Student: One residue stands out in this modelled complex: a phenylalanine on a strand of the target, with nonpolar side chains from several parts of a nanobody resting against it. The target is the alpha subunit of phenylalanyl-tRNA synthetase from the Bacteroidota/Chlorobiota group, perhaps one domain of it. These are the two starting chains.
Target: MKKDIEFPQIENVFVTIAKNEEKDMWQVYLLNRHQEQLDTVMVTSKGYGKKGGKEQKTSVLRHMIPQIEPGEYALIEPIDQQVFHLNNEYWVSFFIKGQLYDKKYIFVPETIIQDNLSFIKELGMQGVLHQ
Starting nanobody: QVQLQESGGGLVQAGGSLRLSCAASGNISGILSMGWYRQAPGKEREFVASILIGGKIYYADSVKGRFTISRDNAKNTVYLQMNSLKPEDTAVYYCAVIVLLGEEFFEVDRYWGQGTQVTVSS

Computed backbone of the complex, before any changes:
């Protein structure tokens, strides 16, 4: 039985970490800038890295979103600035037109900094869009 | 662990019909989709059809109207009824099953069958 035949690449599905100025908090969003809806979206998040030379890792969190329409977005979770020095990994799976896609988004340390913020129009917030 | 057993391939004349089946067994409590792909010699594997856990059905444009996917939930078996077969449908057909493993930690795996040859003679 074979496992892991190459998945097609998908573009225009993004994870962003954005500052909600009204709530004074950072939040993680999935953006569907693709032209098709995403079905059965599953997100796994975890953080890992070092602080003060010591290994750190966060809890692993899970989210399921039934669907995200083209041009829409979904809130994944709040995120605390205290973990921005870690790698913050988001592993996302979803179906488009009945085919499974997955993609891993990793925000490395130095990613969530002032110089990397841009306006995320769907959210009306400043944030870092994963590239 | 998921085991897939495919059947139904073979040689058929153009215009004929075949029915493929794929039975899934093992740790299958989290099936998210069942479907079919195919690969002709020298070509990339391409999507044929799938049925998702909520019942949504999708077809590749090249088979729409000729192929019908269905599922027997009691047997965890997916079928592909292939009608009006053309020489261009000649390929190895692979069953694909997507499974969510575990309840609290999302682990999504795709399992492939070994493939079954379909040959359509002109």
């Amino acid at each position: 039985m074979k496992k892991d035949i190459e998945f097609p690449q998908i573009e225009n599905v993004f994870v962003t970490i954005a500052k909600n100025e009204e709530k004074d908090m950072w939040q993680v969003y999935l953006l569907n800038r693709h032209q098709e809806q995403l079905d059965t979206v599953m997100v796994t998040s975890k953080g890992y890295g070092k602080k003060g030379g010591k290994e750190q890792k966060t809890s692993v969190l899970r989210h399921m979103i039934p669907q995200i329409e083209p041009g829409e977005y979904a809130l994944i979770e709040p995120i605390d600035q205290q973990v921005f020095h870690l790698n913050n990994e988001y592993w996302v799976s979803f179906f488009i037109k009945g085919q499974l896609y997955d993609k891993k988004y990793i925000f490395v340390p130095e990613t969530i900094i002032q110089d990397n913020l841009s306006f995320i129009k769907e959210l009306g917030m400043q944030g870092v869009l994963h590239q | 662990q998921v085991q897939l057993q495919e059947s139904g391939g073979g040689l058929v004349q153009a215009g004929g019909s075949l029915r493929l089946s794929c039975a899934a067994s093992g740790n299958i409590s989290g099936i998210l989709s069942m479907g079919w792909y195919r690969q002709a010699p020298g070509k990339e594997r391409e999507f044929v059809a799938s049925i998702l856990i909520g019942g949504k059905i999708y077809y590749a444009d090249s088979v729409k109207g000729r192929f019908t996917i269905s599922r027997d939930n009691a047997k965890n078996t997916v079928y592909l009824q292939m009608n009006s077969l053309k020489p261009e449908d000649t390929a190895v057909y692979y069953c694909a099953v997507i499974v969510l493993l575990g309840e609290e930690f999302f682990e999504v795996d795709r399992y492939w069958g070994q493939g079954t040859q379909v040959t359509v003679s002109s």
Counting straight along each chain, not by an antibody numbering scheme, that phenylalanine is Phe95 of the target. What surrounds it?

Tutor: The nanobody's Leu32 and Ser33 from CDR1, Leu52 from CDR2 and Ile98 from CDR3 all touch it. Leu32 also reaches the target's Met42, and Ile98 its Leu100, so this is a mostly greasy patch. Polar contacts lie around it: the nanobody's Ser50 hydrogen-bonds to the backbone of target Gly98, while Lys56 and Tyr58 both engage target Asp39. Farther along CDR3, Phe106 lies against the target's Met42, Arg62 and His63. Bear in mind that structures and outcomes alike are computed, not measured: every verdict here is a prediction drawn from how a modelled interface scores.

Student: Then take the first round: Tyr58 to Pro in CDR2, together with Phe105 to Tyr in CDR3. How does the pair do?

Tutor: It scores below the starting design, which remains the running best. Tyr58 begins with a hydrogen bond to target Asp39 and packing against Lys97 and Gly98, whereas Phe105 only grazes Arg62. The model can't place the new complex with confidence, so its contacts can't be read. Proline has neither a hydroxyl nor an aromatic ring to replace what Tyr58 offers, which probably hurts, though the pair doesn't separate the two replacements.

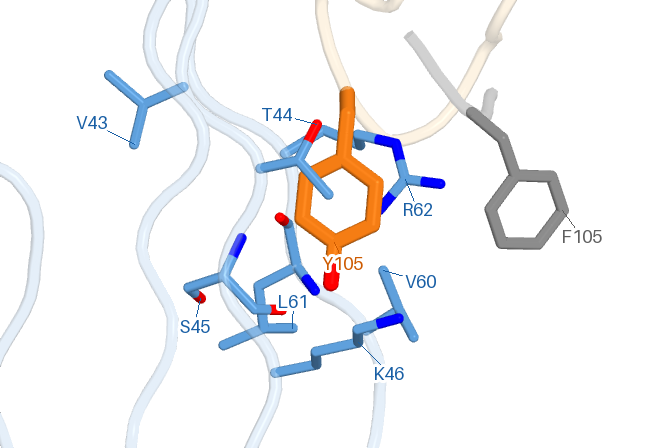
Phe105 to Tyr, with the variant laid onto the earlier design's pose: old side chain gray, new one orange, and target residues blue, including Thr44, Val60 and Arg62. Here and below, any dashes link polar atoms that lie close in one sampled model; a bond that most other predictions lack is treated as absent in the text.

Student: Next, two subtle ones beside Phe95: Leu32 to Ile in CDR1 and Ile98 to Val in CDR3.

Tutor: Together they score above the starting design and become the running best. Ile32 still covers the target's Met42 and Phe95, and Val98 still covers Phe95 and Leu100. Elsewhere, the nanobody's Phe47 gains contact with target Gly98 and Phe106 with Val43, while Leu4 loses Met1 and Arg110 loses a hydrogen bond to the backbone of Leu100. With gains and losses this mixed, the contacts don't really explain the improvement. They do show that slightly reshaped nonpolar side chains can hold the same patch.

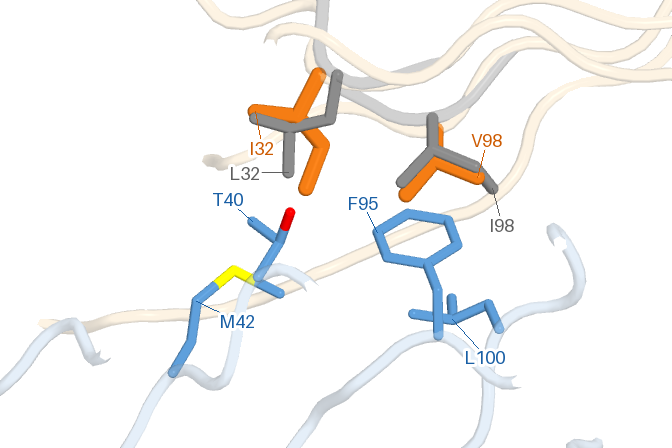
Leu32 to Ile and Ile98 to Val, near target residues Met42, Phe95 and Leu100.

Student: Now four at once: Ser33 to Ala in CDR1, Gly54 to Asn in CDR2, and Gly102 to Asp plus Glu107 to Arg in CDR3.

Tutor: The set scores above the running best and takes its place. Ala33 keeps the contact with target Phe95 that Ser33 had. Position 54 has no lasting contact as glycine, but Asn54 hydrogen-bonds to target Asp39. Asp102 touches nothing steadily, and Arg107 ends up near target Lys46, a pairing of like charges. The backbone of Phe105 also picks up a hydrogen bond to Thr44. The new polar side chain facing Asp39 is a plausible help, but no single replacement can claim the gain.

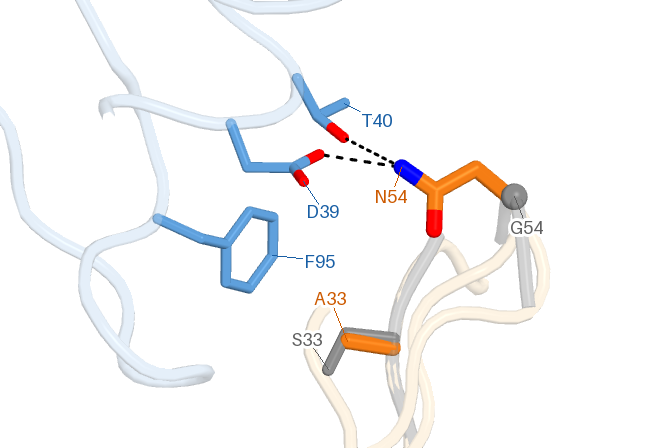
Ser33 to Ala and Gly54 to Asn, near target residues Asp39, Thr40 and Phe95.

Student: What about Phe106 to Tyr with Tyr111 to Glu, both in CDR3?

Tutor: That pair scores level with the running best, which stays as it is. Tyr106 covers the same Met42, Arg62 and His63 of the target as Phe106 did, and its backbone now hydrogen-bonds to Thr44. In exchange, the backbone of Phe105 gives up its own bond to Thr44. Tyr111 had been resting on target Lys3, and Glu111 makes no lasting contact. An aromatic ring at 106 seems enough to keep that packing, which may be why little changes.

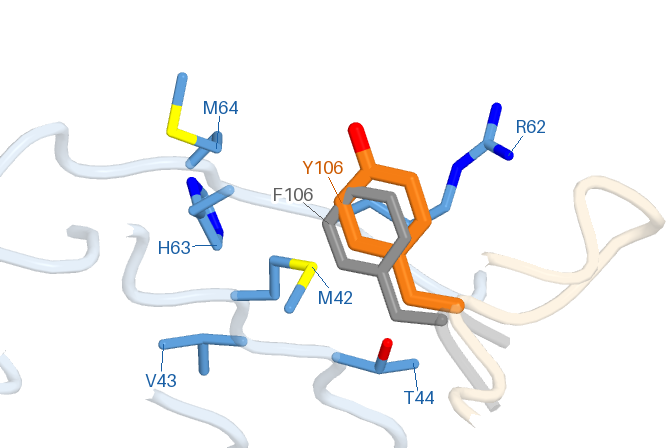
Phe106 to Tyr, near target residues Met42, Thr44, Arg62, His63 and Met64.

Student: Further along CDR3, suppose Val108 goes to Met and Asp109 to Arg.

Tutor: Again there's no clear movement: the variant scores level, and the running best is unchanged. Met108 keeps Val108's contacts with target Met42 and Leu100 and adds Ser93. Asp109 loses its salt bridge with target Lys3, as expected when a positive arginine replaces the negative partner of a lysine. The extra packing may offset that loss, but the pair can't prove it.

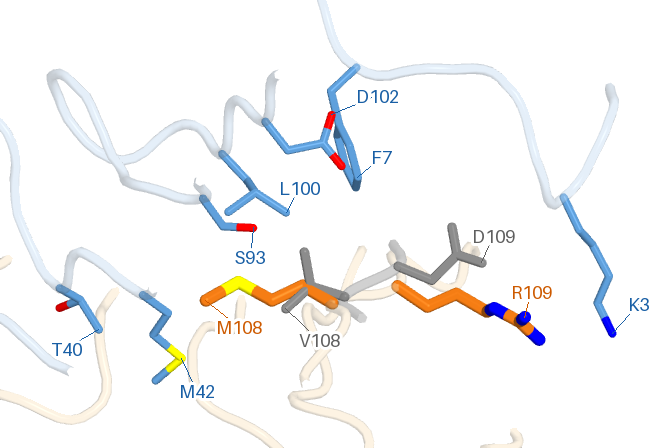
Val108 to Met and Asp109 to Arg, near target residues Lys3, Met42, Ser93 and Leu100.

Student: The next round trims several large side chains: Ile32 and Leu52 both to Thr, and Phe105 and Phe106 both to Val.

Tutor: It scores far below the running best, so nothing is carried forward. Before the change, Ile32 covers the target's Met42 and Phe95, Leu52 covers Phe95 and Gly98, and Phe106 covers Met42, Arg62 and His63. Phe105 packs against Val60 and bonds to Thr44 through its backbone. Afterwards the predicted arrangement is too uncertain to interpret. Losing so much nonpolar and aromatic surface at once is a likely cause, with no way to rank the four.

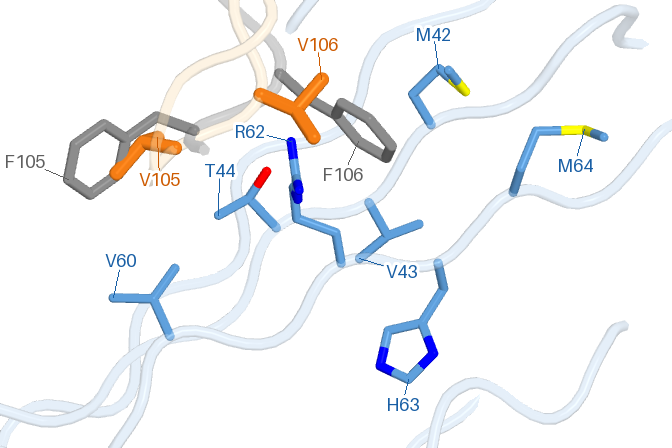
Phe105 to Val and Phe106 to Val, near target residues Met42, Thr44, Val60, Arg62 and His63.

Student: And Leu52 to Tyr in CDR2, with Phe105 to Asn, Arg107 to Met and Asp109 to Leu in CDR3?

Tutor: This set also scores far below, and the running best stands. Leu52 starts on the target's Phe95 and Gly98, Phe105 on Val60 with its backbone bonded to Thr44, Arg107 near Lys46, and Asp109 in a salt bridge with Lys3. Once more, the model offers no trustworthy placement for the variant. Tyrosine may be too large where Leu52 sits against Phe95, but three other replacements share the blame.

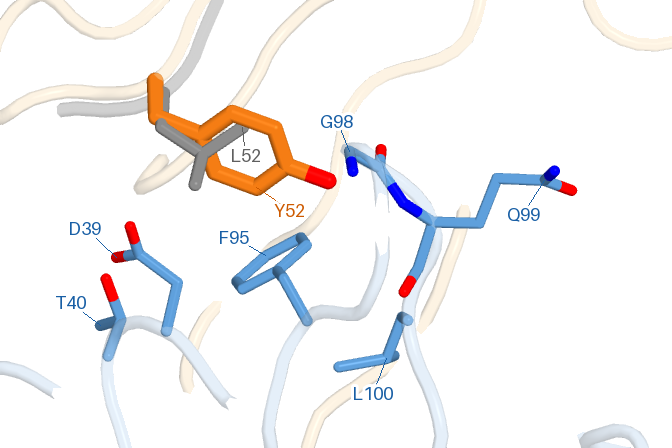
Leu52 to Tyr, with the variant laid onto the earlier design's pose, near target residues Asp39, Phe95, Gly98 and Leu100.

Student: Try Phe106 to Tyr again, this time with Arg110 to Glu, also in CDR3.

Tutor: The result scores level, and the running best is kept. Tyr106 holds the target's Met42, Arg62 and His63, adds Met64, and bonds to Thr44 through its backbone. Arg110 has been making a salt bridge and a backbone-to-backbone hydrogen bond with target Asp4. Glu110 only brushes Phe7, and its negative charge can't form a salt bridge with an aspartate. Whether the contacts gained at 106 pay for those lost at 110 is an open question.

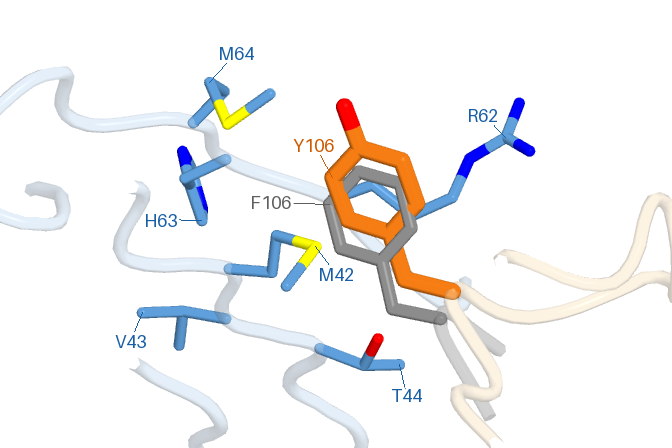
Phe106 to Tyr, near target residues Met42, Thr44, Arg62, His63 and Met64.

Student: Here are two larger aromatics: Ala33 to Phe in CDR1 and Tyr58 to Trp in CDR2.

Tutor: The pair scores far below the running best and is dropped. Ala33 is a small residue against target Phe95, and Tyr58 combines a hydrogen bond to Asp39 with packing on Lys97 and Gly98. No reliable pose emerges for the variant. Phenylalanine is much bulkier than alanine, so crowding is a fair suspicion, but the role of Trp58 can't be separated from it.

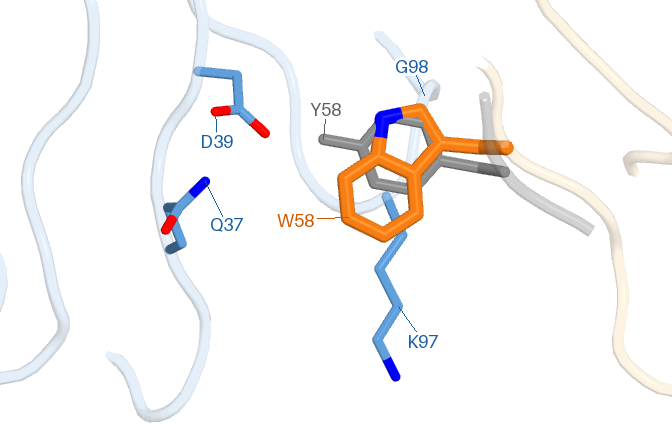
Tyr58 to Trp, near target residues Gln37, Asp39, Lys97 and Gly98.

Student: Now a single replacement, Arg110 to Gln in CDR3.

Tutor: It scores above the running best and is carried forward. That is surprising on contacts alone, because Arg110's salt bridge and backbone hydrogen bond with target Asp4 both disappear. Gln110 packs against Phe7 instead, and Arg107 no longer sits close to target Lys46. Those changes don't plainly account for the gain, but since nothing else is altered, the predicted benefit does belong to this replacement.

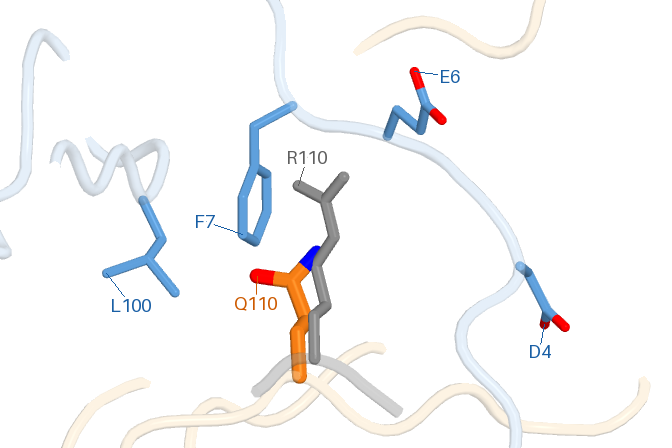
Arg110 to Gln, near target residues Asp4, Glu6, Phe7 and Leu100.

Student: From there, Phe105 to Ser and Asp109 to Lys, both in CDR3.

Tutor: The pair scores above and becomes the running best. Ser105 touches target Thr44, giving up Phe105's packing on Val60 and its backbone bond to Thr44. The neighbours make up for it: Phe106 now bonds to Thr44 through its backbone, and Arg107 packs on Thr44 and Trp91. Asp109 was only grazing Lys3 by this stage, and Lys109 has no steady partner. Perhaps the small serine leaves its neighbours more room, though this pair alone doesn't isolate its effect.

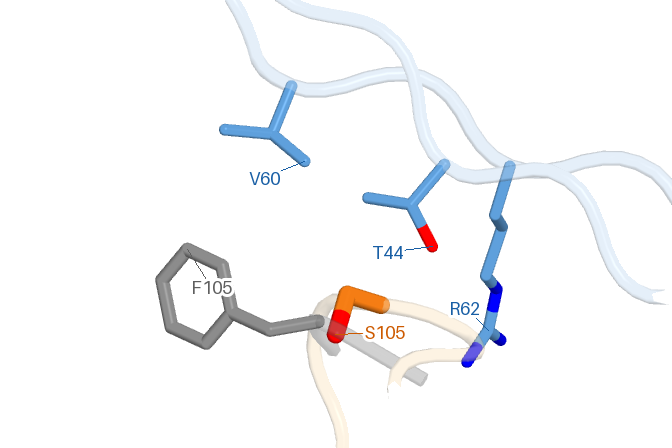
Phe105 to Ser, near target residues Thr44, Val60 and Arg62.

Student: What if Ser105 goes back to Phe while Gln110 becomes Glu?

Tutor: That scores far below, so the running best holds. Phe105 recovers its packing on target Val60 and its backbone bond to Thr44, but Phe106 loses its own backbone bond there and Arg107 its packing. Glu110 rests on Phe7, which Gln110 barely met. The bulk of phenylalanine at 105 may displace the neighbouring contacts, but the change at 110 could matter as well.

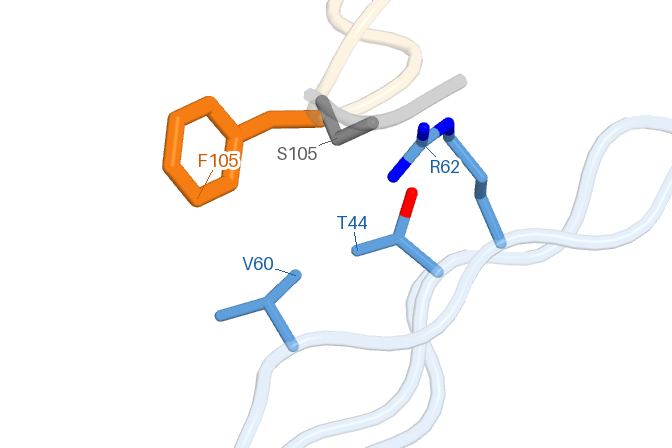
Ser105 to Phe, near target residues Thr44, Val60 and Arg62.

Student: A wider set next: Ser29 to Phe and Ile32 to Leu in CDR1, with Leu101 to Arg and Phe106 to Leu in CDR3.

Tutor: The combination scores below the running best and goes no further. Positions 29 and 101 have no lasting target contact before or after. Leu32 keeps Phe95 but loses Met42. Leu106 keeps Met42 and Arg62 but loses His63, Met64 and the backbone bond to Thr44. Contacts with Thr44 from Ser105 and Arg107 vanish too, as does the backbone bond from Glu103 to Arg62. Leucine lacks phenylalanine's aromatic ring, a likely part of the loss at 106, but the set is mixed.

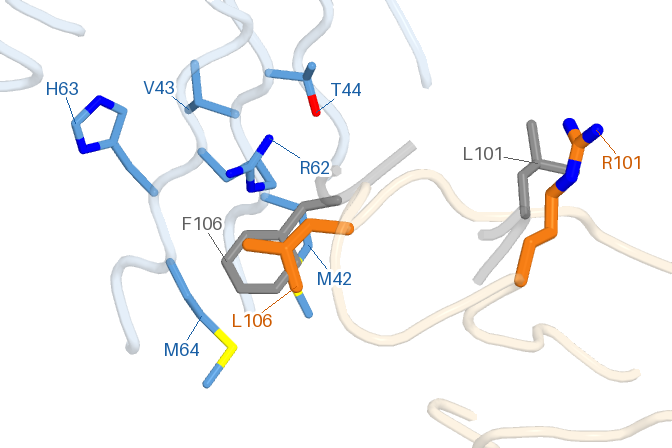
Leu101 to Arg and Phe106 to Leu, near target residues Met42, Thr44, Arg62, His63 and Met64.

Student: Glu104 to Val, alone, in CDR3?

Tutor: It scores far below, and the running best remains. Glu104 touches the target's Val60 and Arg62 only lightly, and Val104 just brushes Arg62. The larger change is next door: Ser105 and Arg107 stop packing on Thr44, and Phe106 loses its backbone bond to it, although Ser105's backbone gains one. Removing a negative charge near Arg62 may contribute, yet contacts this light don't fully explain so large a predicted drop.

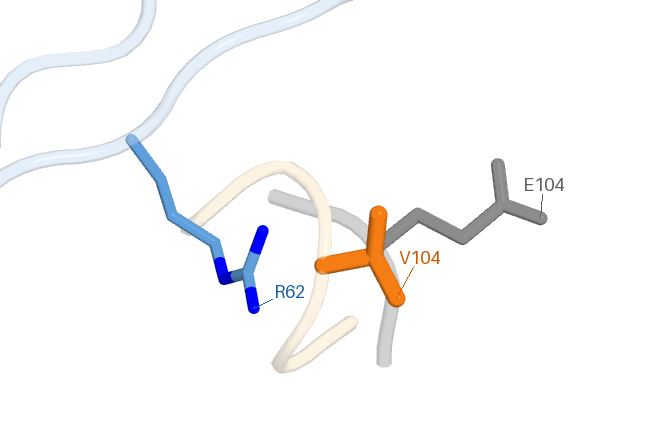
Glu104 to Val, near target residue Arg62.

Student: Over in CDR2, consider Ser50 to Pro.

Tutor: This single replacement scores far below the running best, which is retained. The side chain of Ser50 hydrogen-bonds to the backbone of target Gly98. Pro50 can only pack there, since its side chain has no polar group to make that bond. Framework residues suffer too: Tyr37 loses target Gln99, and Phe47 loses both Gly98 and Gln99.

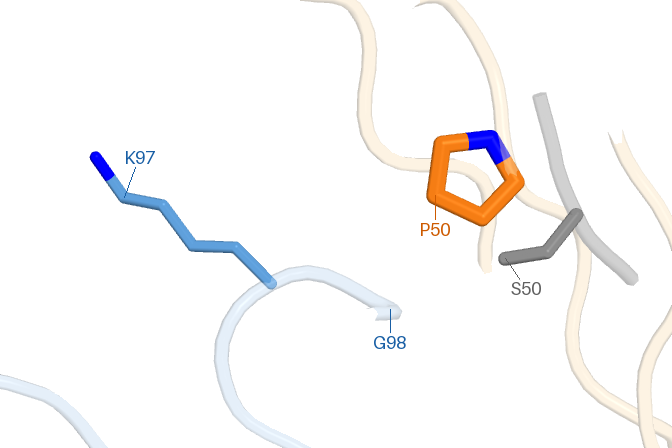
Ser50 to Pro, near target residues Lys97 and Gly98.

Student: Back to CDR3, with Ser105 to Lys and Phe106 to Tyr together.

Tutor: They score below, leaving the running best in place. Lys105 packs on target Val60 and bonds to Thr44 through its backbone. Tyr106 retains only Arg62, losing Met42, His63, Met64 and the backbone bond to Thr44. Arg107 also leaves Thr44, and Glu103 loses its backbone bond to Arg62, while Val108 gains Ser93. A long side chain at 105 may be disturbing its neighbours, since Tyr106 packs well in the earlier pairings.

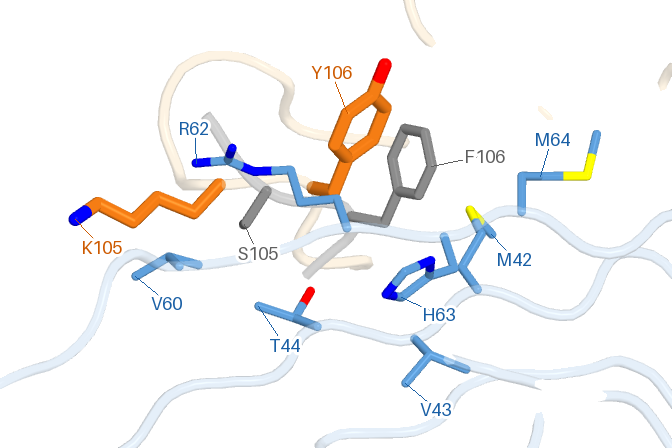
Ser105 to Lys and Phe106 to Tyr, near target residues Met42, Thr44, Val60, Arg62 and His63.

Student: And Phe106 to Gly by itself?

Tutor: It scores below the running best, so Phe106 stays. Gly106 keeps the backbone bond to Thr44 but, having no side chain, gives up the packing on Met42, Arg62, His63 and Met64. The nanobody's Leu100 moves onto Met42, while Ile32 loses it. Here the predicted penalty belongs to position 106 alone.

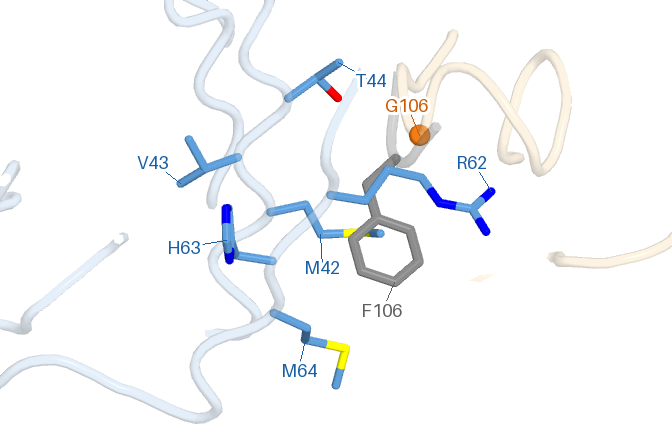
Phe106 to Gly, near target residues Met42, Thr44, Arg62, His63 and Met64.

Student: How about Ser105 to Arg, also alone?

Tutor: It scores below, and the running best is unchanged. Arg105 packs on target Val60 but gives up Thr44 and comes close to Lys46. Arg107 loses its packing on Thr44 as well. Placing one positive charge near another is a reasonable explanation for the predicted loss.

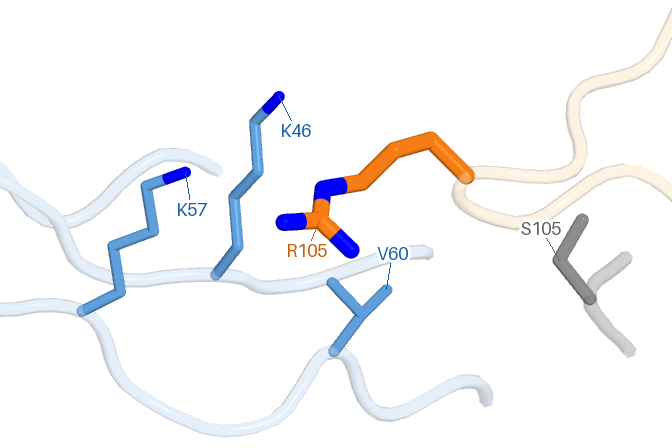
Ser105 to Arg, with the old binder laid onto the new pose, near target residues Lys46, Lys57 and Val60.

Student: So which design is best overall, and what separates it from the start?

Tutor: The best is the one formed when Phe105 to Ser and Asp109 to Lys join the earlier gains. It also carries Leu32 to Ile, Ser33 to Ala, Gly54 to Asn, Ile98 to Val, Gly102 to Asp, Glu107 to Arg and Arg110 to Gln. It scores far above the starting design, though whether it really binds is unknown.
Final nanobody: QVQLQESGGGLVQAGGSLRLSCAASGNISGIIAMGWYRQAPGKEREFVASILINGKIYYADSVKGRFTISRDNAKNTVYLQMNSLKPEDTAVYYCAVVVLLDEESFRVKQYWGQGTQVTVSS

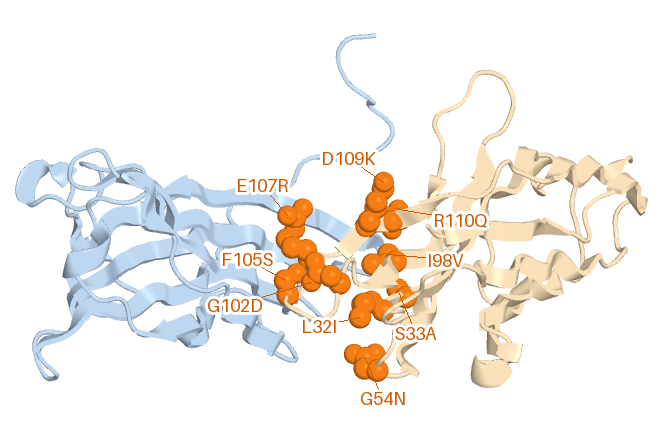
The whole final complex, target pale blue and nanobody pale orange, with the side chains that differ from the start shown as orange spheres.

Student: What, then, does this target want from a binder?

Tutor: The predictions favor a nonpolar core over the target's Phe95, Met42 and Leu100: Ile at 32, Leu at 52 and Val at 98, with a small Ala at 33. Thr or Tyr at 52 and Phe at 33 appear only in sets that score far below, so caution there is sensible but not proven. Position 106 wants an aromatic. Gly alone scores below, while Tyr holds level in two pairings and falls below beside Lys105.

Around that core, polar groups matter. Ser50 should keep its hydrogen bond to Gly98, as proline alone costs a great deal. Asp39 suits Asn54, Lys56 and Tyr58; Lys56 is never varied, and Pro and Trp at 58 are tried only alongside other changes. Glu104 is worth keeping, even though its contacts don't show fully why.

Near Thr44, a small Ser at 105 is favored. Arg there scores below by itself, and Phe and Lys do so in company. Arg107 packs on Thr44 and Trp91 in the best design, though its own contribution is never isolated. At 110, Gln is favored over Arg, a reminder that a visible salt bridge doesn't guarantee a better prediction. The salt bridge from Asp109 to Lys3 also looks dispensable, with less certainty. Above all, avoid stripping the greasy core, crowding position 105, or adding positive charge beside Lys46.